The target is an ArsR family transcriptional regulator from Halobacteria.

Target sequence: MSTSETVTSDTSPESGWEPVRELPPSAKLVAKVLEYNGSLTQSQLAEETLLPPRTVRYALSRLEEVGVVESRFSFADARKRIYSLTIE

Starting nanobody, numbered sequentially along the chain: QVQLQESGGGLVQAGGSLRLSCAASGRTSDLESIGWFRQAPGKEREFVTAISWDGDRTNYADSVKGRFTISRDNAKNTAYLQMNSLKPEDTAVYYCAGSTEYTWRREEQYDYWGQGTQVTVSS

The two are predicted to dock like this:
């Protein structure tokens, strides 16, 4: 399942990742951290990405706009919002 | 509220295979992820693999990719860990863990833990 052609169309998953390609580096980083960890809160994302909290919020907003990330309230603590990828 | 019970551990020669099971009971509808962690003597417990409770997504530690496969049987509320090509460094107590959140590697996000099953890989 190689994606050897990075700038041309490839046989890799048609993915829900394509919208991320045009987003800022901070949004790409947030998305990859969610892929690695699963659901995280904003504070956990700031911890994992080493980005300022407001940068994380902005990145999440951009990812939500393109449908790559969604949020919900945590089952364990309904006051905490957790974010996860909607894509593989 | 959720109880997890591991089974299938034992002694196996290097290169061999084992299959671990993790049976979940209780309020299993609360689960979002189920995973496996392991702890070798004198070492910290480490992530091995996890699967979303619906079975659609998996995550693997780099050290086990290609050798271990996690799966789930919806009808039996059971997750399985197929361990192939076992190495002596895989020797550890393997713990099944469950979370009410969609999570992979962060041990502190897992709320329910089994008692562990010993896997010993002899050279």
């Amino acid at each position: 399942m190689s994606t050897s052609e990075t700038v041309t169309s490839d046989t890799s998953p048609e993915s829900g990742w394509e919208p991320v390609r045009e987003l800022p580096p901070s949004a790409k980083l947030v998305a990859k951290v969610l892929e690695y960890n699963g659901s995280l809160t904003q504070s956990q994302l700031a911890e994992e990405t080493l980005l300022p909290p407001r940068t994380v919020r902005y990145a999440l907003s951009r990812l939500e706009e393109v449908g790559v990330v969604e949020s919900r309230f945590s089952f364990a603590d309904a006051r905490k919002r957790i974010y996860s990828l909607t894509i593989e | 509220q959720v109880q997890l019970q591991e089974s299938g551990g034992g002694l196996v020669q290097a290169g061999g295979s084992l299959r671990l099971s993790c049976a979940a009971s209780g309020r299993t509808s609360d689960l979002e992820s189920i995973g496996w962690f392991r702890q070798a003597p004198g070492k910290e417990r480490e992530f091995v693999t996890a699967i979303s409770w619906d079975g659609d997504r998996t995550n693997y530690a780099d050290s086990v990719k290609g050798r271990f496969t996690i799966s789930r049987d919806n009808a039996k509320n059971t997750a399985y860990l197929q361990m192939n090509s076992l190495k002596p460094e895989d020797t550890a107590v393997y713990y099944c863990a469950g979370s009410t959140e969609y999570t992979w590697r962060r041990e502190e996000q897992y709320d329910y833990w089994g008692q562990g099953t010993q896997v010993t890989v002899s050279s």

All structures here, and all verdicts on whether binding rises, falls or holds, are computed rather than measured.

What happens when the nanobody receives T100->P and W104->Y together in CDR3? T100 rests against target F75, while W104 lies on target N37 and G38 and shares a backbone hydrogen bond with N37.

Prediction: The pair is harmful, and the mutant has no reliable pose. Proline may constrain the loop, or tyrosine may cover too little surface, but the two cannot be separated.

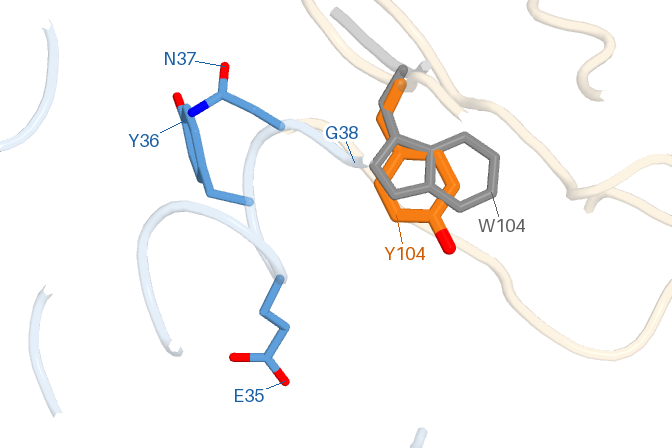
W104->Y near target E35 to G38, with the old side chain gray, the new one orange and the target's residues blue. Each close-up shows one of several predicted models, with close polar atoms joined by dashes; a bond that most other predictions lack is treated as absent in the text.

How does N59->Q fare in CDR2, where the asparagine only grazes target E35 and Y36?

Prediction: It scores level with the starting design, which stays. The pose is uncertain, so any new contacts are unknown.

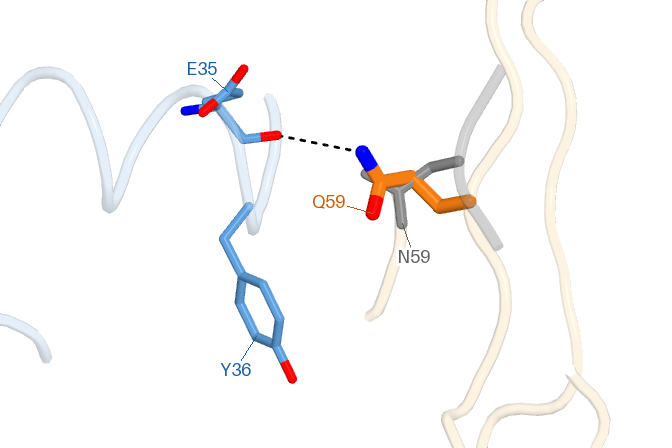
N59->Q beside target E35 and Y36.

What about R57->F, also in CDR2? The arginine hydrogen-bonds to the backbone of target T86 and I87 and leans on E88.

Prediction: This replacement diminishes binding and leaves the docking unclear. Phenylalanine cannot donate side-chain hydrogen bonds and brings no positive charge to the target's acidic end, which may account for the loss.

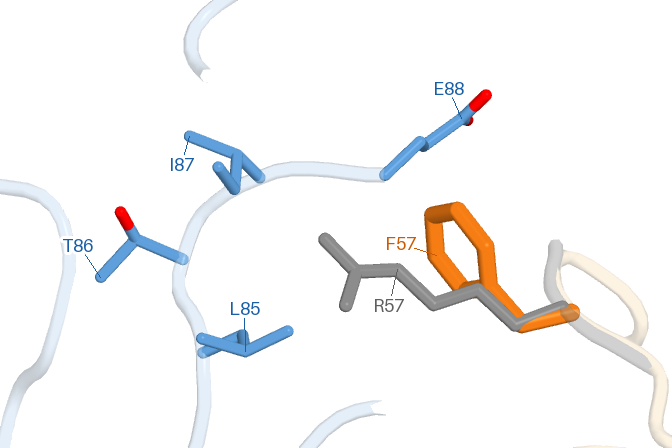
R57->F laid onto the earlier design's pose, with target L85 to E88.

Suppose W104->Y is paired with R105->G. W104 covers target N37 and G38, and R105 lies against target Y36 and hydrogen-bonds to its backbone.

Prediction: The mutant scores below the starting design and finds no dependable pose. Glycine removes a whole side chain and loosens the loop. Both mutants carrying Y104 lose ground, though neither tests it alone.

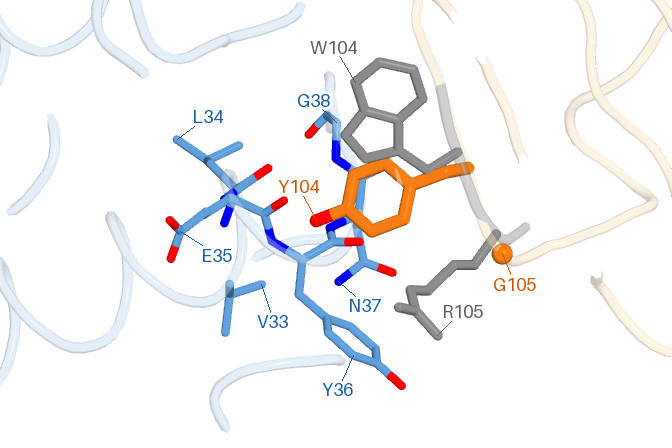
W104->Y and R105->G laid onto the earlier design's pose, with target V33 to G38.

Does D56->E matter? This CDR2 aspartate hardly reaches target E88.

Prediction: The replacement is harmless but brings no gain, and is not kept. E56 makes no lasting contact. The salt bridge from binder E32 to target R72 and the bond from binder R57 to target T86 both vanish, which suggests that neither is essential.

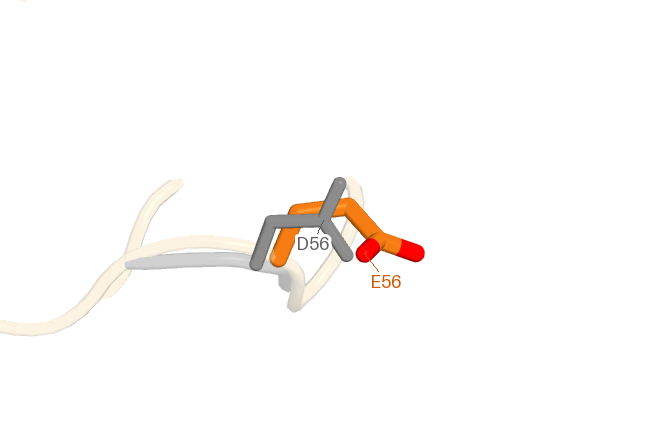
D56->E, with no target residue close enough to be drawn.

What do D30->A in CDR1 and Q109->N in CDR3 do together? D30 sits against target F75, and Q109 brushes target S39, L40 and Q44.

Prediction: They boost binding, and this mutant becomes the best design so far. A30 still touches F75, N109 hydrogen-bonds to Q44, and binder R106 now rests on Q44 too. Binder E32 loses its salt bridge, and R57 its bonds to the target backbone. Removing a charge beside an aromatic ring could help, as could a better-placed amide, but neither replacement can claim the credit alone.

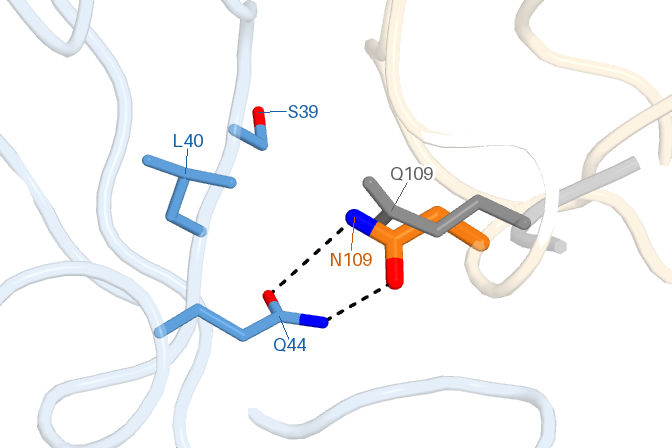
Q109->N with target S39, L40 and Q44.

What if a CDR3 acid is shortened by one carbon, E101->D? The glutamate hydrogen-bonds to target S74 and contacts I82.

Prediction: The replacement is helpful and is carried forward. D101 keeps the I82 contact and trades the S74 bond for a salt bridge with target R72. The shorter, less flexible side chain may fit this spot better.

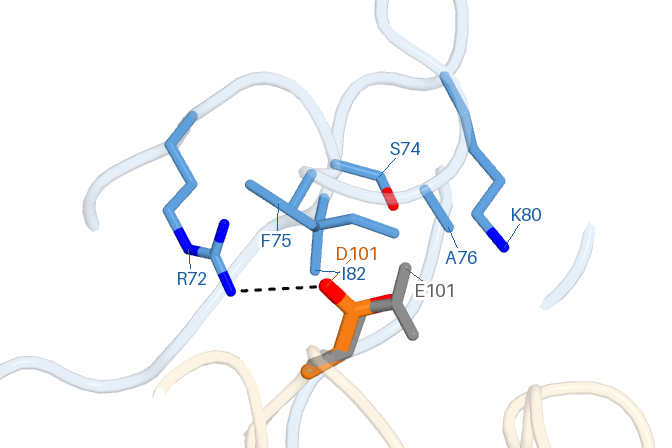
E101->D among target R72, S74, F75, A76, K80 and I82.

Next comes R105->M. What follows from replacing an arginine that both lies on target Y36 and hydrogen-bonds to it?

Prediction: Binding is greatly diminished, and no trustworthy pose emerges. Methionine offers length but neither the charge nor the hydrogen-bond donors. Together with the glycine mutant, this suggests that Y36 wants arginine's flat, polar tip.

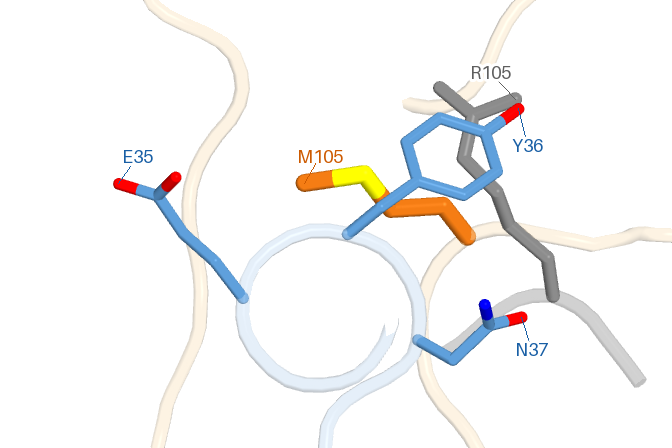
R105->M with target E35, Y36 and N37.

And its neighbor, R106->Q? This arginine forms salt bridges with target E47 and E48 and rests on Q44.

Prediction: The mutant scores below the best design so far. Q106 touches target N37 and L40 and hydrogen-bonds to E48, but both salt bridges are gone. A neutral amide is probably a poorer partner for two acids on a helix.

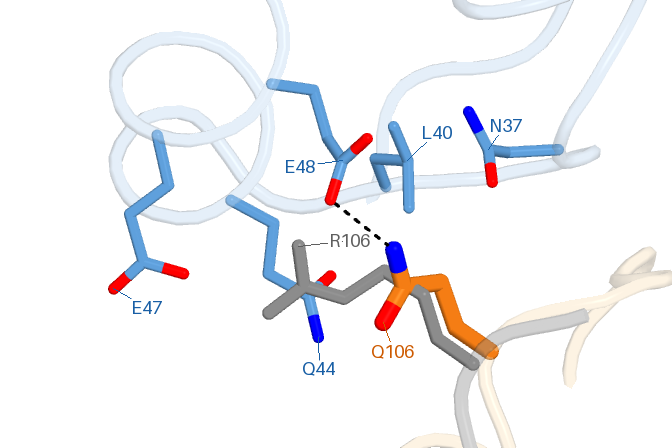
R106->Q with target N37, L40, Q44, E47 and E48.

How do D101->E and N109->R fare as a pair? D101 pairs with target R72 and touches I82, while N109 hydrogen-bonds to target Q44 and the backbone of S39.

Prediction: They are very harmful, and the binder's placement becomes uncertain. Glutamate undoes an earlier gain, and arginine may be too long for the space asparagine fills. How the loss divides between them is unknown.

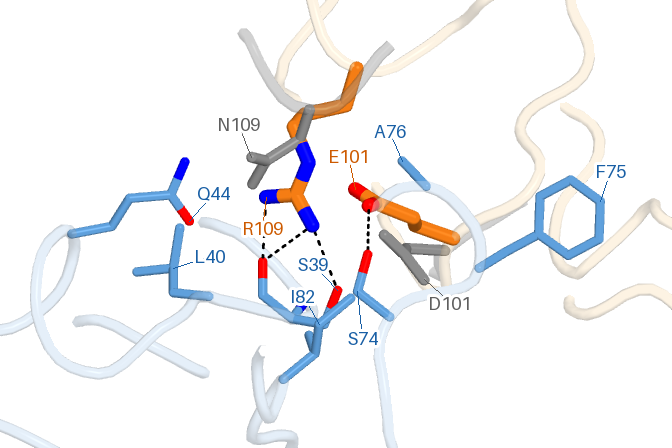
D101->E and N109->R with target S39, L40, Q44, S74, F75, A76 and I82.

What does E108->D do, at a CDR3 position that only skims target Q44?

Prediction: It boosts binding and joins the best design so far. D108 hydrogen-bonds to Q44, perhaps because the shorter side chain holds its carboxylate nearer that amide.

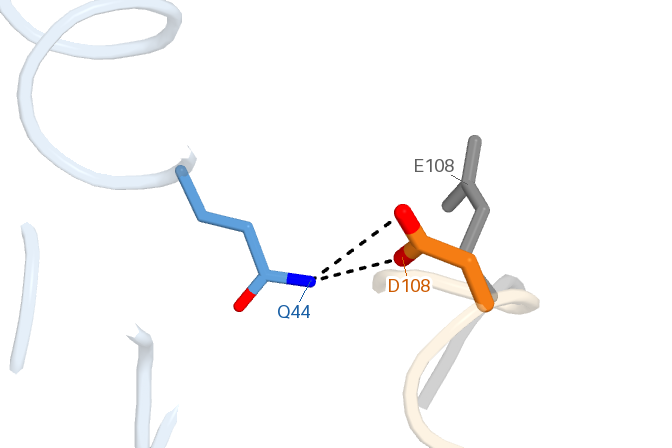
E108->D beside target Q44.

What is the effect of Y102->L? This CDR3 tyrosine uses its backbone to make two hydrogen bonds with target S39.

Prediction: The score is essentially unchanged, so tyrosine stays. L102 makes both bonds, as one would expect of main-chain contacts. Elsewhere, the links from binder A30, R57 and T100 to target F75, E88 and A76, respectively, are lost at no evident net cost.

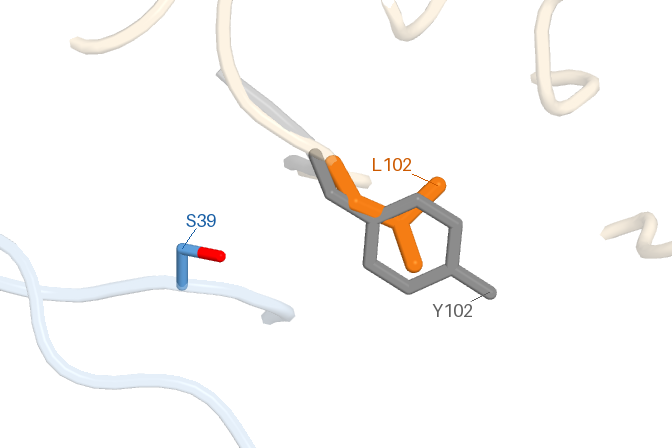
Y102->L beside target S39.

Now take T100->Y with Y102->F. T100 touches target F75 and hydrogen-bonds to the backbone of A76, and Y102 holds target S39 through its backbone. What is the result?

Prediction: This mutant scores above the best design so far and takes its place. Y100 lies against F75 without the A76 bond, and F102 keeps the S39 bonds while settling on target G38. Binder D101 gains contact with target S74 and a bond to the F75 backbone, while binder R57 loses its salt bridge to E88 and R106 its contact with L40. Ring-to-ring packing at position 100 and a less polar ring at 102 are both plausible contributors.

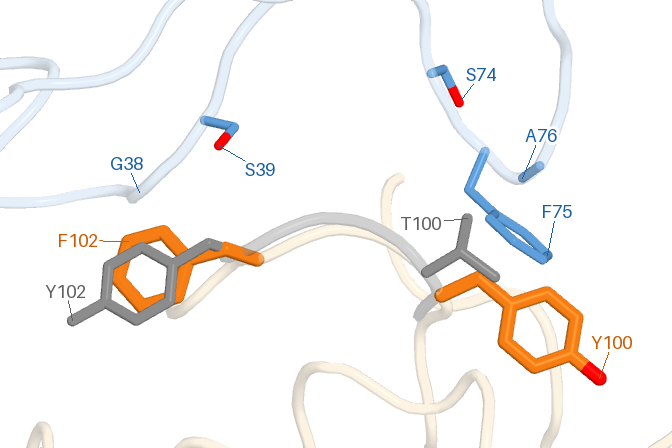
T100->Y and Y102->F with target G38, S39, S74, F75 and A76.

What comes of T103->E, where the CDR3 threonine makes only glancing contact with target N37, G38 and S39?

Prediction: It is strongly harmful and yields no credible pose. Such faint contacts do not explain so large a loss. A longer, charged side chain might crowd the target loop or disturb the shape of CDR3.

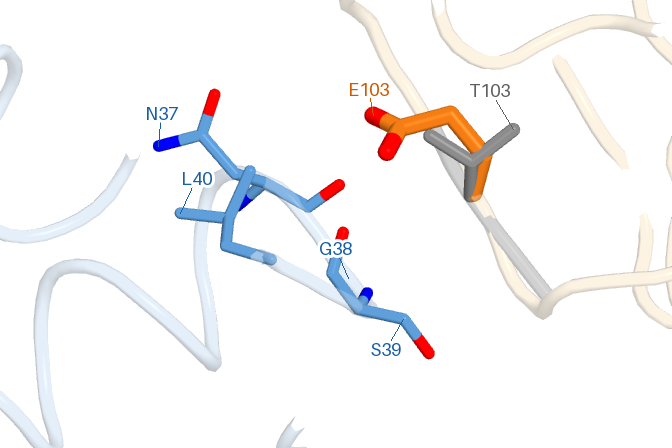
T103->E with target N37 to L40.

What if D101->E is combined with F102->Y? D101 now touches target S74 and I82 and hydrogen-bonds to S74 and the F75 backbone. F102 lies on target G38 and bonds to S39.

Prediction: The mutant falls far below the best design so far. E101 keeps those hydrogen bonds and adds a salt bridge with target R72. Y102 keeps the S39 bonds but leaves G38, and binder R27 loses touch with target F75. These modest shifts do not readily explain the size of the drop.

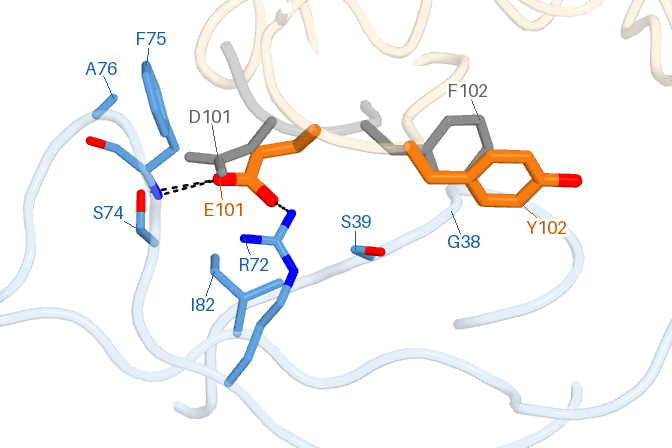
D101->E and F102->Y with target G38, S39, R72, S74, F75, A76 and I82.

And D101->E alone, replacing the same aspartate against target S74, F75 and I82?

Prediction: It diminishes binding, though less than the pair does, which suggests that F102->Y adds to the harm there. E101 retains the hydrogen bonds and reaches target R72, but loses I82. Since either acid can pair with R72, aspartate's advantage more likely lies in its compact fit than in that salt bridge.

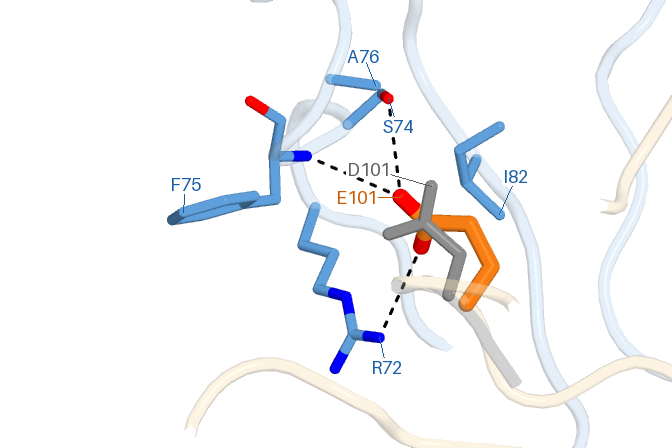
D101->E with target R72, S74, F75, A76 and I82.

What do E32->Q in CDR1 and N59->Q in CDR2 do together? E32 no longer has a stable partner on the target, and N59 just brushes target E35 and Y36.

Prediction: They are harmless, with no gain, and are not adopted. Q32 remains out of contact and Q59 is as marginal as the asparagine, so both positions appear peripheral.

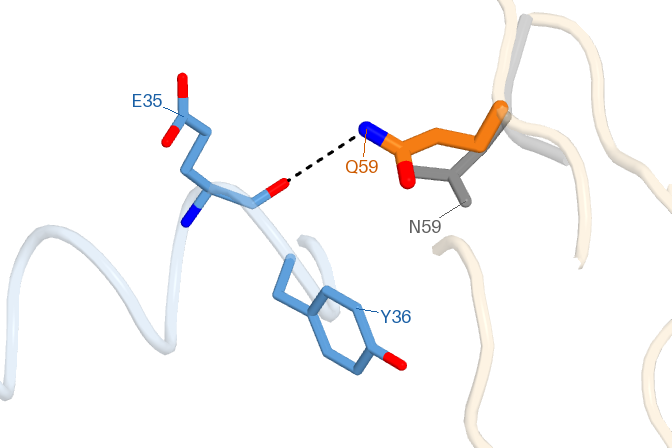
N59->Q near target E35 and Y36.

The best design overall carries D30->A, T100->Y, E101->D, Y102->F, E108->D and Q109->N. It scores far above the starting nanobody, and its interface is predicted with confidence.

Final sequence: QVQLQESGGGLVQAGGSLRLSCAASGRTSALESIGWFRQAPGKEREFVTAISWDGDRTNYADSVKGRFTISRDNAKNTAYLQMNSLKPEDTAVYYCAGSYDFTWRREDNYDYWGQGTQVTVSS

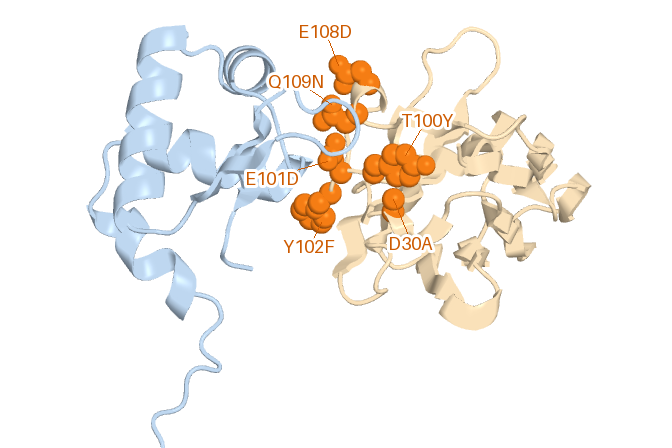
The whole final complex, with the target pale blue, the binder pale orange and side chains that differ from the start as orange spheres.

What, then, does this target want? The predictions favor a CDR3 that runs along target Y36 to S39, with binder F102 and W104 making backbone hydrogen bonds and covering G38. Binder R105 supplies a charged hydrogen-bond donor for target Y36, and R106 a positive charge for target E47 and E48.

Short polar side chains are favored on either side: binder D101 at target S74 and I82, and N109 and D108 near target Q44, although the D108 bond does not persist in the final model. Target F75 is met by the aromatic Y100, the small A30 and R27 of the binder, with Y100 and A30 each introduced only as half of a pair. Binder positions 32, 56 and 59 appear to tolerate conservative replacements.

The predictions argue against neutral replacements for binder R105 and R106, phenylalanine at 57, and glutamate at 101 or 103. P100, Y104 and R109 are also suspect, though each is tested only alongside another replacement.